How does a small helical protein hold on to a surface that is neither simply greasy nor simply charged? This site, on a predicted transcriptional regulator from Eubacteriales, mixes aromatic rings with acidic and basic side chains, and includes a short loop with accessible backbone. Any polar group that a binder covers there gives up contact with water and needs something in return.

The target sequence: MIKYDRFWVTMKERGITQYDLYEHYEITRSLLDRLRKNKNIEIFTIDRLCSILHCDIEDIVEHIPDPDEMNNNPKEISEKNSSSSENKKNSL

The starting design, a minibinder of 67 residues: MLSEKEFHILLNEYMAEGDKEKFKEAYPEQKEPIRERLKKAKGKEKAALKALLEDWEDALEFFESNS

Predicted structure:
């Protein structure tokens, strides 16, 4: 699952406020509401936020492994066997 | 008295910390000065204070729903 808790920390570290985003960077309140609620955010919007905050994607977005990734699961075994193959990059 | 920007910076600190109880305790105290200034504000300042107040209210909703 995807969380944006790091975004708020990065905002504080960079000294950028929600007001700065509205007034100077054309960021909408709707976008900030989606960030608060850990909703779907377009990757190009994440790119804009990185440019504004002078940070990298991992300073905004966090992937939390699903329970099946923490448990014994057949996909993990397949990924190990084909670590250099397209299976790890089999997202379209 | 805090400026509009300083109120946004303070809000940002609460969002980064993520402490629901701390924010809820502070919310009434920080909301009141903003409301008082909004009553006296005109033009662009009024619009900015309305946006500021809405941001504090949205943050309260966030903390109450993300228990």
């Amino acid at each position: 699952m995807i969380k944006y808790d790091r975004f708020w920390v990065t905002m504080k570290e960079r000294g950028i406020t929600q007001y700065d985003l509205y007034e100077h960077y054309e960021i909408t309140r709707s976008l900030l509401d989606r960030l608060r609620k850990n909703k779907n955010i377009e990757i190009f919007t994440i790119d804009r936020l990185c440019s504004i905050l002078h940070c990298d994607i991992e300073d905004i977005v966090e992937h939390i492994p699903d329970p099946d990734e923490m448990n014994n699961n057949p996909k993990e075994i397949s990924e190990k066997n084909s670590s250099s193959s397209e299976n790890k990059k089999n997202s379209l | 008295m805090l400026s509009e920007k300083e109120f946004h910076i303070l809000l940002n600190e609460y969002m980064a910390e993520g402490d629901k109880e701390k924010f809820k305790e502070a919310y009434p105290e920080q909301k009141e000065p903003i409301r008082e200034r909004l009553k006296k504000a005109k033009g662009k300042e009024k619009a900015a204070l309305k946006a500021l107040l809405e941001d504090w209210e949205d943050a309260l909703e966030f903390f109450e729903s993300n228990s």

None of these binders has been made or assayed; the structures and the binding effects are all computed. Each trial applies one or more swaps to the template, meaning the best design so far, and is judged against it.

At the start, the binder's first helix lies along the target's Trp8, Val9 and Lys12 and the loop from Gly15 to Thr17. Its third helix presents acidic side chains to the target's Arg29 and Arg36 and hydrogen-bonds to the target's Tyr22.

Trial 1 puts arginine in place of Lys5 and glutamate in place of His8, both in the binder's first helix. If tested, the pair should come out ahead of the template. Lys5 only grazes the target's Asp20, whereas arginine forms a salt bridge with it, rests on Thr17 and hydrogen-bonds to the backbone of Gly15. Arginine's broad guanidinium group can serve several acceptors at once, which may explain the gain. Glu8 keeps histidine's contact with the target's Thr17 but, in this model, not with Tyr19. The swaps cannot be credited separately, and both enter the template.

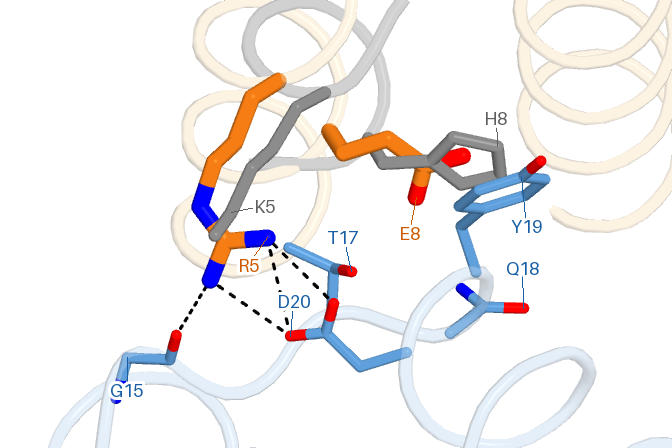
Arginine in place of Lys5 and glutamate in place of His8 near the target's Gly15, Thr17, Tyr19 and Asp20, with old side chains gray, new ones orange and target residues blue. Each close-up shows one of several predicted models, with close polar atoms joined by dashes; the text goes by what most predictions agree on, which may be fewer bonds.

Trial 2, leucine in place of Ala16 in the binder's first helix, is flagged for a steep fall in predicted affinity. Alanine's methyl group sits against the target's Val9 and Lys12, and with leucine no reliable bound arrangement emerges. The helices probably approach too closely here to admit a larger side chain.

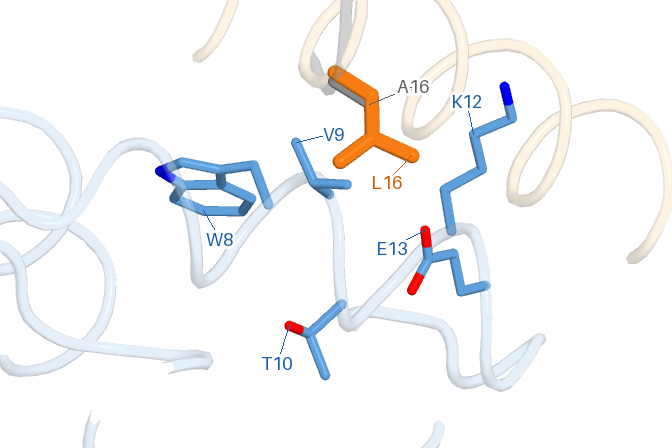
Leucine in place of Ala16, overlaid on the earlier pose, with the target's Trp8, Val9 and Lys12.

Trial 3 combines leucine in place of the binder's Glu8 with lysine in place of its Glu61, and predicted binding heads sharply downward. Glu8 lies on the target's Thr17, while Glu61, in the third helix, just reaches the target's Lys37. The variant cannot be placed with confidence. Losing a polar partner for the loop could be responsible, as could bringing a positive charge near another lysine.

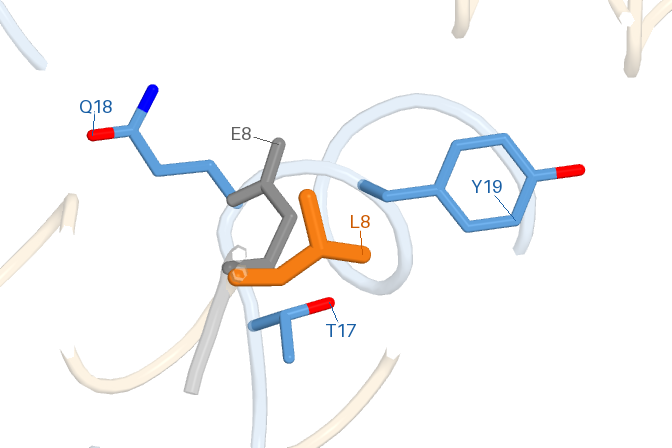
Leucine in place of Glu8 beside the target's Thr17, Gln18 and Tyr19.

Introduced into the template in trial 4, arginine in place of Met15 produces a large loss in modelled binding. This first-helix methionine nestles against the target's Trp8 and Arg36; the arginine variant has no dependable pose. A flexible, uncharged chain suits a tryptophan ring, and a cation here would presumably be repelled by Arg36.

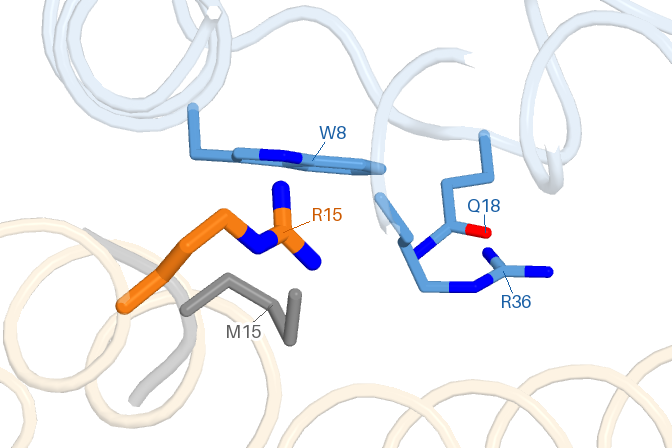
Arginine in place of Met15, superimposed on the earlier pose, with the target's Trp8, Gln18 and Arg36.

In trial 5, the predicted effect of glutamine in place of the binder's Arg5 is strongly negative. The model no longer settles on a convincing complex. Glutamine can donate hydrogen bonds, but it is shorter and uncharged, so it is unlikely to reproduce arginine's hold on both Gly15 and Asp20 of the target. This single swap shows that the template depends on position 5.

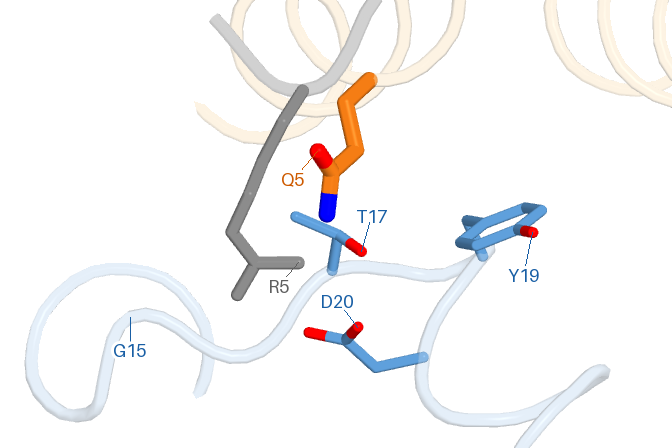
Glutamine in place of Arg5 near the target's Gly15, Thr17 and Asp20.

Under serine in place of the binder's Glu17, in trial 6, predicted binding is essentially unaffected. Although the position belongs to the first helix, neither side chain makes a lasting contact with the target, so there is little to gain or lose. The template keeps glutamate.

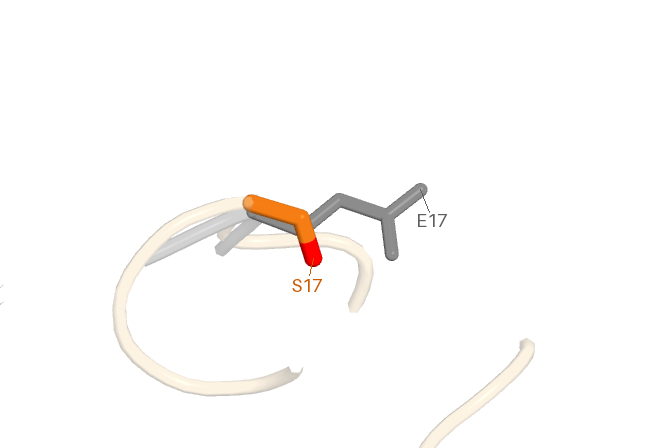
Serine in place of Glu17, with no target residue near enough to be drawn.

Trial 7 puts asparagine in place of the binder's Arg5 and valine in place of its Ile9, a variant expected to fall behind the template. Asparagine merely brushes the target's Thr17, and the bonds to Gly15 and Asp20 disappear. Valine touches Thr17 as lightly as isoleucine does in this template. Position 5 is therefore the likelier cause, though the contacts do not explain why this variant suffers less than the glutamine one.

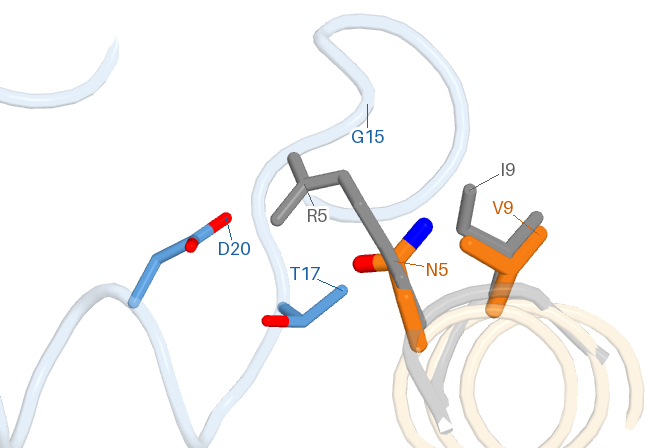
Asparagine in place of Arg5 and valine in place of Ile9, with the target's Gly15, Thr17 and Asp20.

Trial 8, with lysine in place of the binder's Glu13 and leucine in place of its Phe62, registers a large drop in computed affinity. In the template, Glu13 lies against the target's Lys12, and Phe62, in the third helix, against the target's Arg36. No trustworthy pose is found for the variant. One swap sets lysine beside lysine and the other takes a flat ring away from an arginine, so either could do the damage.

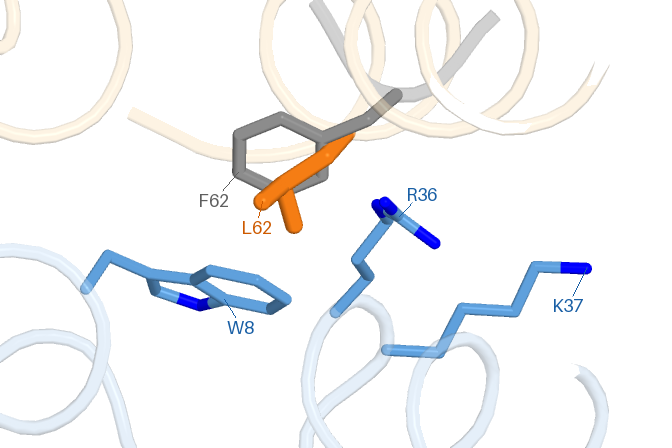
Leucine in place of Phe62 near the target's Trp8, Arg36 and Lys37.

With asparagine in place of the binder's Ala16, in trial 9, predicted binding points steeply downward. The snug contact with the target's Val9 and Lys12 again gives way to an uncertain pose. Since polar asparagine and nonpolar leucine both fare badly, size is the simplest shared explanation.

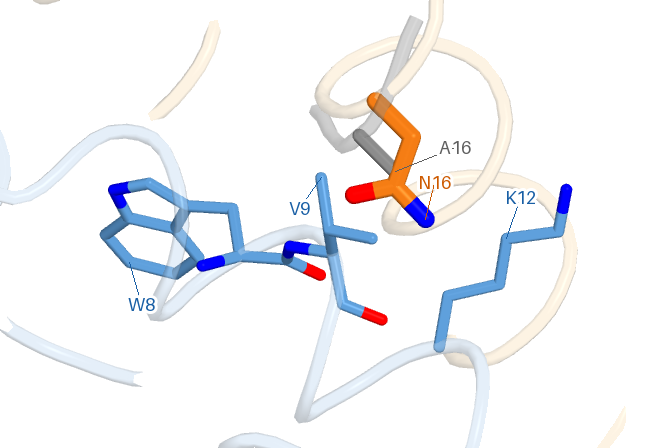
Asparagine in place of Ala16, laid over the earlier pose, with the target's Trp8, Val9 and Lys12.

Introduced in trial 10, tyrosine in place of the binder's Phe62 produces a gain in predicted binding. Both rings lie against the target's Arg36, so the contacts do not account for the difference. Tyrosine preserves an aromatic face for the arginine, and its hydroxyl may be more comfortable in these polar surroundings. Tyr62 joins the template.

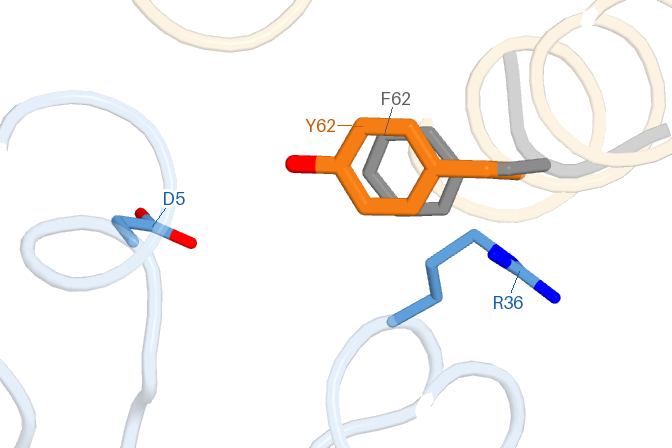
Tyrosine in place of Phe62 with the target's Asp5 and Arg36.

In trial 11, the computed effect of aspartate in place of the binder's Asn12 is severely negative. This first-helix asparagine leans on the target's Lys12 and hydrogen-bonds to the backbone of Ile16. Aspartate has almost the same shape, yet yields no credible complex. It lacks the amide's hydrogen-bond donor, and may bury a charge against a backbone carbonyl.

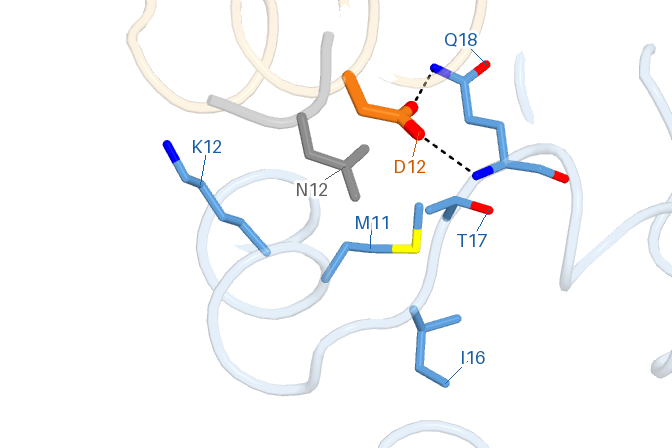
Aspartate in place of Asn12 beside the target's Lys12, Ile16 and Thr17.

Under phenylalanine in place of the binder's Glu8, in trial 12, modelled binding is much worse. The ring touches the target's Thr17 and Tyr19, as glutamate does in the current template, but the whole binder shifts. Its Ala16 gains contact with the target's Trp8, and its Ala48 with Tyr22 and Glu23. Meanwhile its Asn12, Met15 and Ala51 come away from the target's Lys12, Trp8 and Tyr19, respectively. Taken with the leucine variant, this suggests that a hydrophobic group suits position 8 poorly.

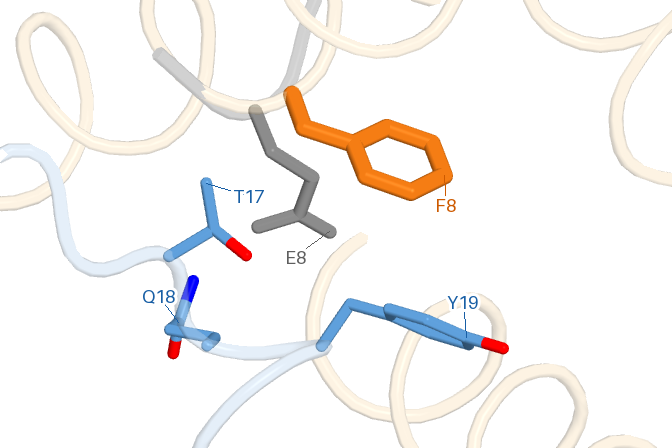
Phenylalanine in place of Glu8 near the target's Thr17, Gln18 and Tyr19.

Trial 13 pairs phenylalanine in place of the binder's Asn12 with lysine in place of its Glu61, and if tested it should finish far behind the template. Its pose is unresolved. Phenylalanine cannot supply the side-chain hydrogen bond to the target's Ile16 backbone and may crowd Lys12, while the new lysine may repel the target's Lys37. Lys61 is not tested alone, so its share of the loss is unknown.

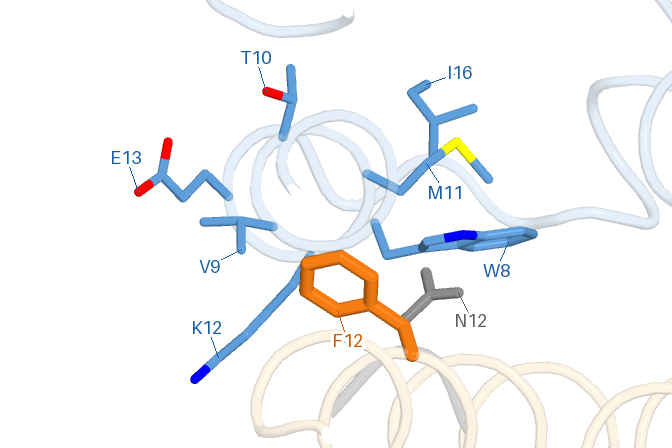
Phenylalanine in place of Asn12, overlaid on the earlier pose, with the target's Met11, Lys12 and Ile16.

Trial 14, aspartate in place of the binder's Glu13, leaves predicted affinity about flat. The shorter acid stays against the target's Lys12 and adds a salt bridge to it, and the binder's Asn66 gains a hydrogen bond to the target's Arg36 backbone. Such bonds can be worth little when water competes for the same groups. The template retains Glu13.

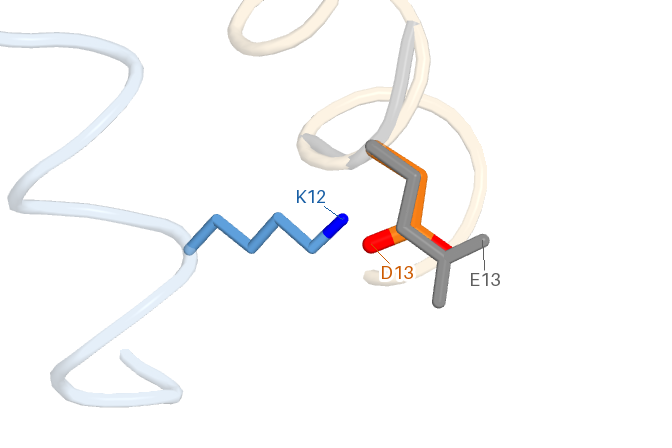
Aspartate in place of Glu13 next to the target's Lys12.

Trial 15 puts alanine in place of Lys20, in the binder's second helix, and lysine in place of Ala48, in its third; the predicted direction is upward. Position 20 has no stable contact with the target before or after. Ala48 scarcely reaches the target's Tyr19, whereas lysine lies against it, and the binder's Glu8 gains a hydrogen bond to the target's Thr17. Lys48 is the more plausible contributor, though the trial does not isolate it. Both swaps are carried forward.

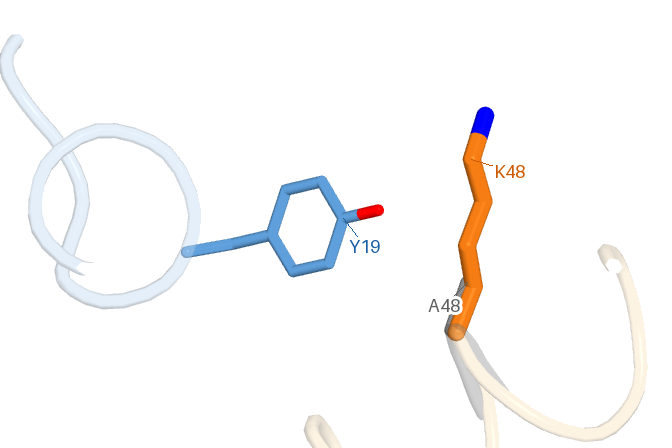
Lysine in place of Ala48 with the target's Tyr19.

Introduced together in trial 16, phenylalanine in place of the binder's Leu11 and leucine in place of its Ala51 produce a loss in expected binding. In the first helix, Phe11 turns a glancing contact with the target's Gln18 into a firm one. In the third, Leu51 extends alanine's contact with Tyr19 to the target's Tyr22 and Arg29, and the binder's Tyr62 now meets the target's Lys37. However, the binder's Asp58 loses its packing and salt bridge with the target's Arg36 and ends up near the like charge of Asp33. The added bulk seems to disturb the charge pairing, though either swap could be the source.

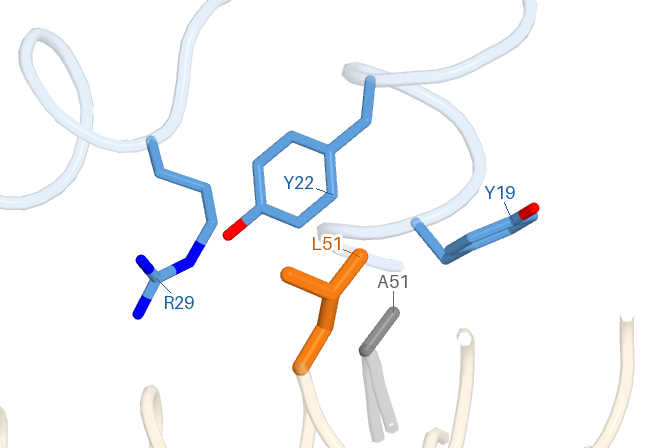
Leucine in place of Ala51 among the target's Tyr19, Tyr22 and Arg29.

In trial 17, the modelled effect of methionine in place of the binder's Lys48 is negative. Methionine still rests on the target's Tyr19, and the binder's Arg5 gains packing on Thr17. But the binder's Glu8 loses its hydrogen bond to Thr17 and its contact with Tyr19, and its Ile9 leaves Thr17. A long chain alone appears insufficient: lysine's charge may favor the tyrosine ring or help to position Glu8.

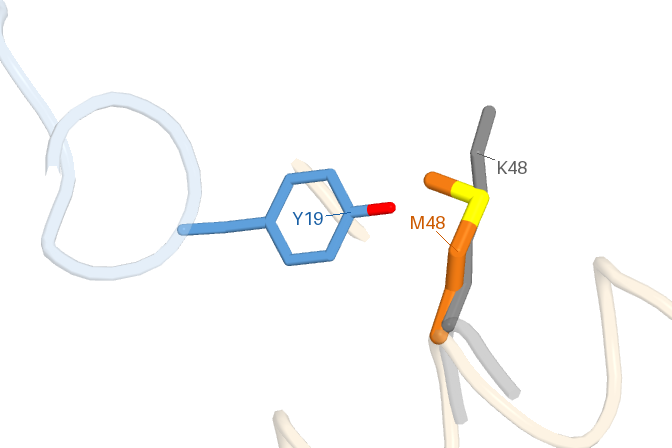
Methionine in place of Lys48 beside the target's Tyr19.

Under isoleucine in place of the binder's Ala51, in trial 18, predicted binding is better. Alanine meets only the target's Tyr19, while isoleucine contacts both Tyr19 and Tyr22, and the binder's Asp58 keeps its salt bridge to the target's Arg36. Branching close to the backbone may let isoleucine fill this space without pressing on the target's Arg29 as leucine does, although the leucine variant also carries Phe11. Ile51 enters the template.

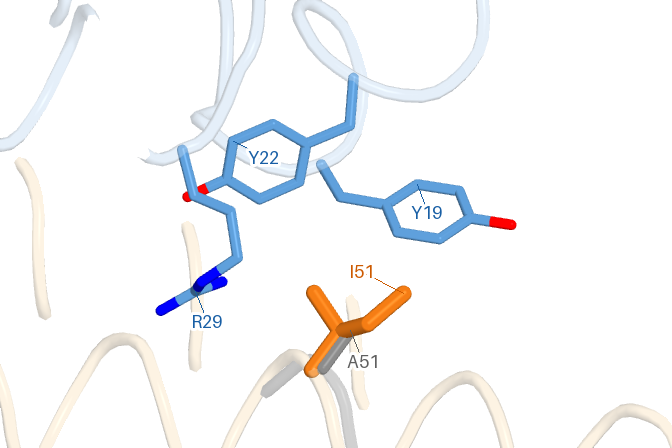
Isoleucine in place of Ala51 with the target's Tyr19, Tyr22 and Arg29.

That template is the best design overall, differing from the start by Arg5, Glu8, Ala20, Lys48, Ile51 and Tyr62. It is predicted to bind far better than the starting design, and its interface is modelled with confidence.

The final sequence: MLSEREFEILLNEYMAEGDAEKFKEAYPEQKEPIRERLKKAKGKEKAKLKILLEDWEDALEYFESNS

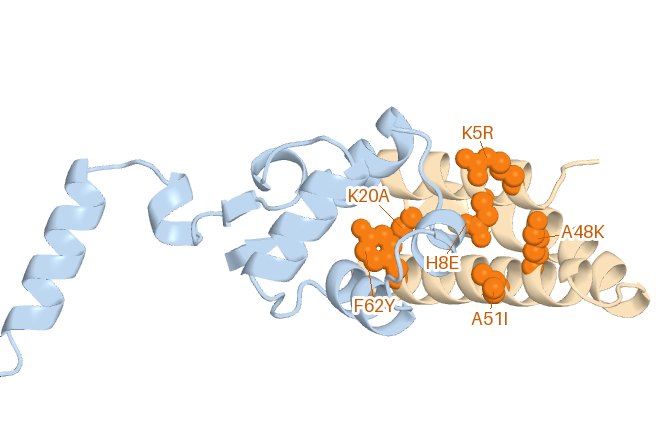
The whole final complex, with the target pale blue, the binder pale orange and the side chains that differ from the start as orange spheres.

What, then, does this target want? Along the binder's first helix, the predictions favor precise polar partners for the target's loop: arginine at position 5 for the Gly15 backbone and nearby Asp20, glutamate at 8 against Thr17, and asparagine at 12 for the Ile16 backbone. They favor uncharged methionine at 15 against the target's Trp8 and little alanine at 16 against its Val9 and Lys12. Either acid serves at binder position 13.

Along the third helix, they favor lysine at 48 and isoleucine at 51 for the target's tyrosines, and tyrosine at 62 for its Arg36. The binder's Glu54, Asp55 and Asp58 pair with the target's Arg29 and Arg36, and its Glu61 with Lys37, although none of these acids is varied alone.

The predictions argue against shorter, neutral side chains at binder position 5, hydrophobic ones at 8, loss of the amide at 12, extra bulk at 16 and methionine at 48. They also discourage a positive charge at 15 and, less certainly, at 13 and 61, where the target is already basic.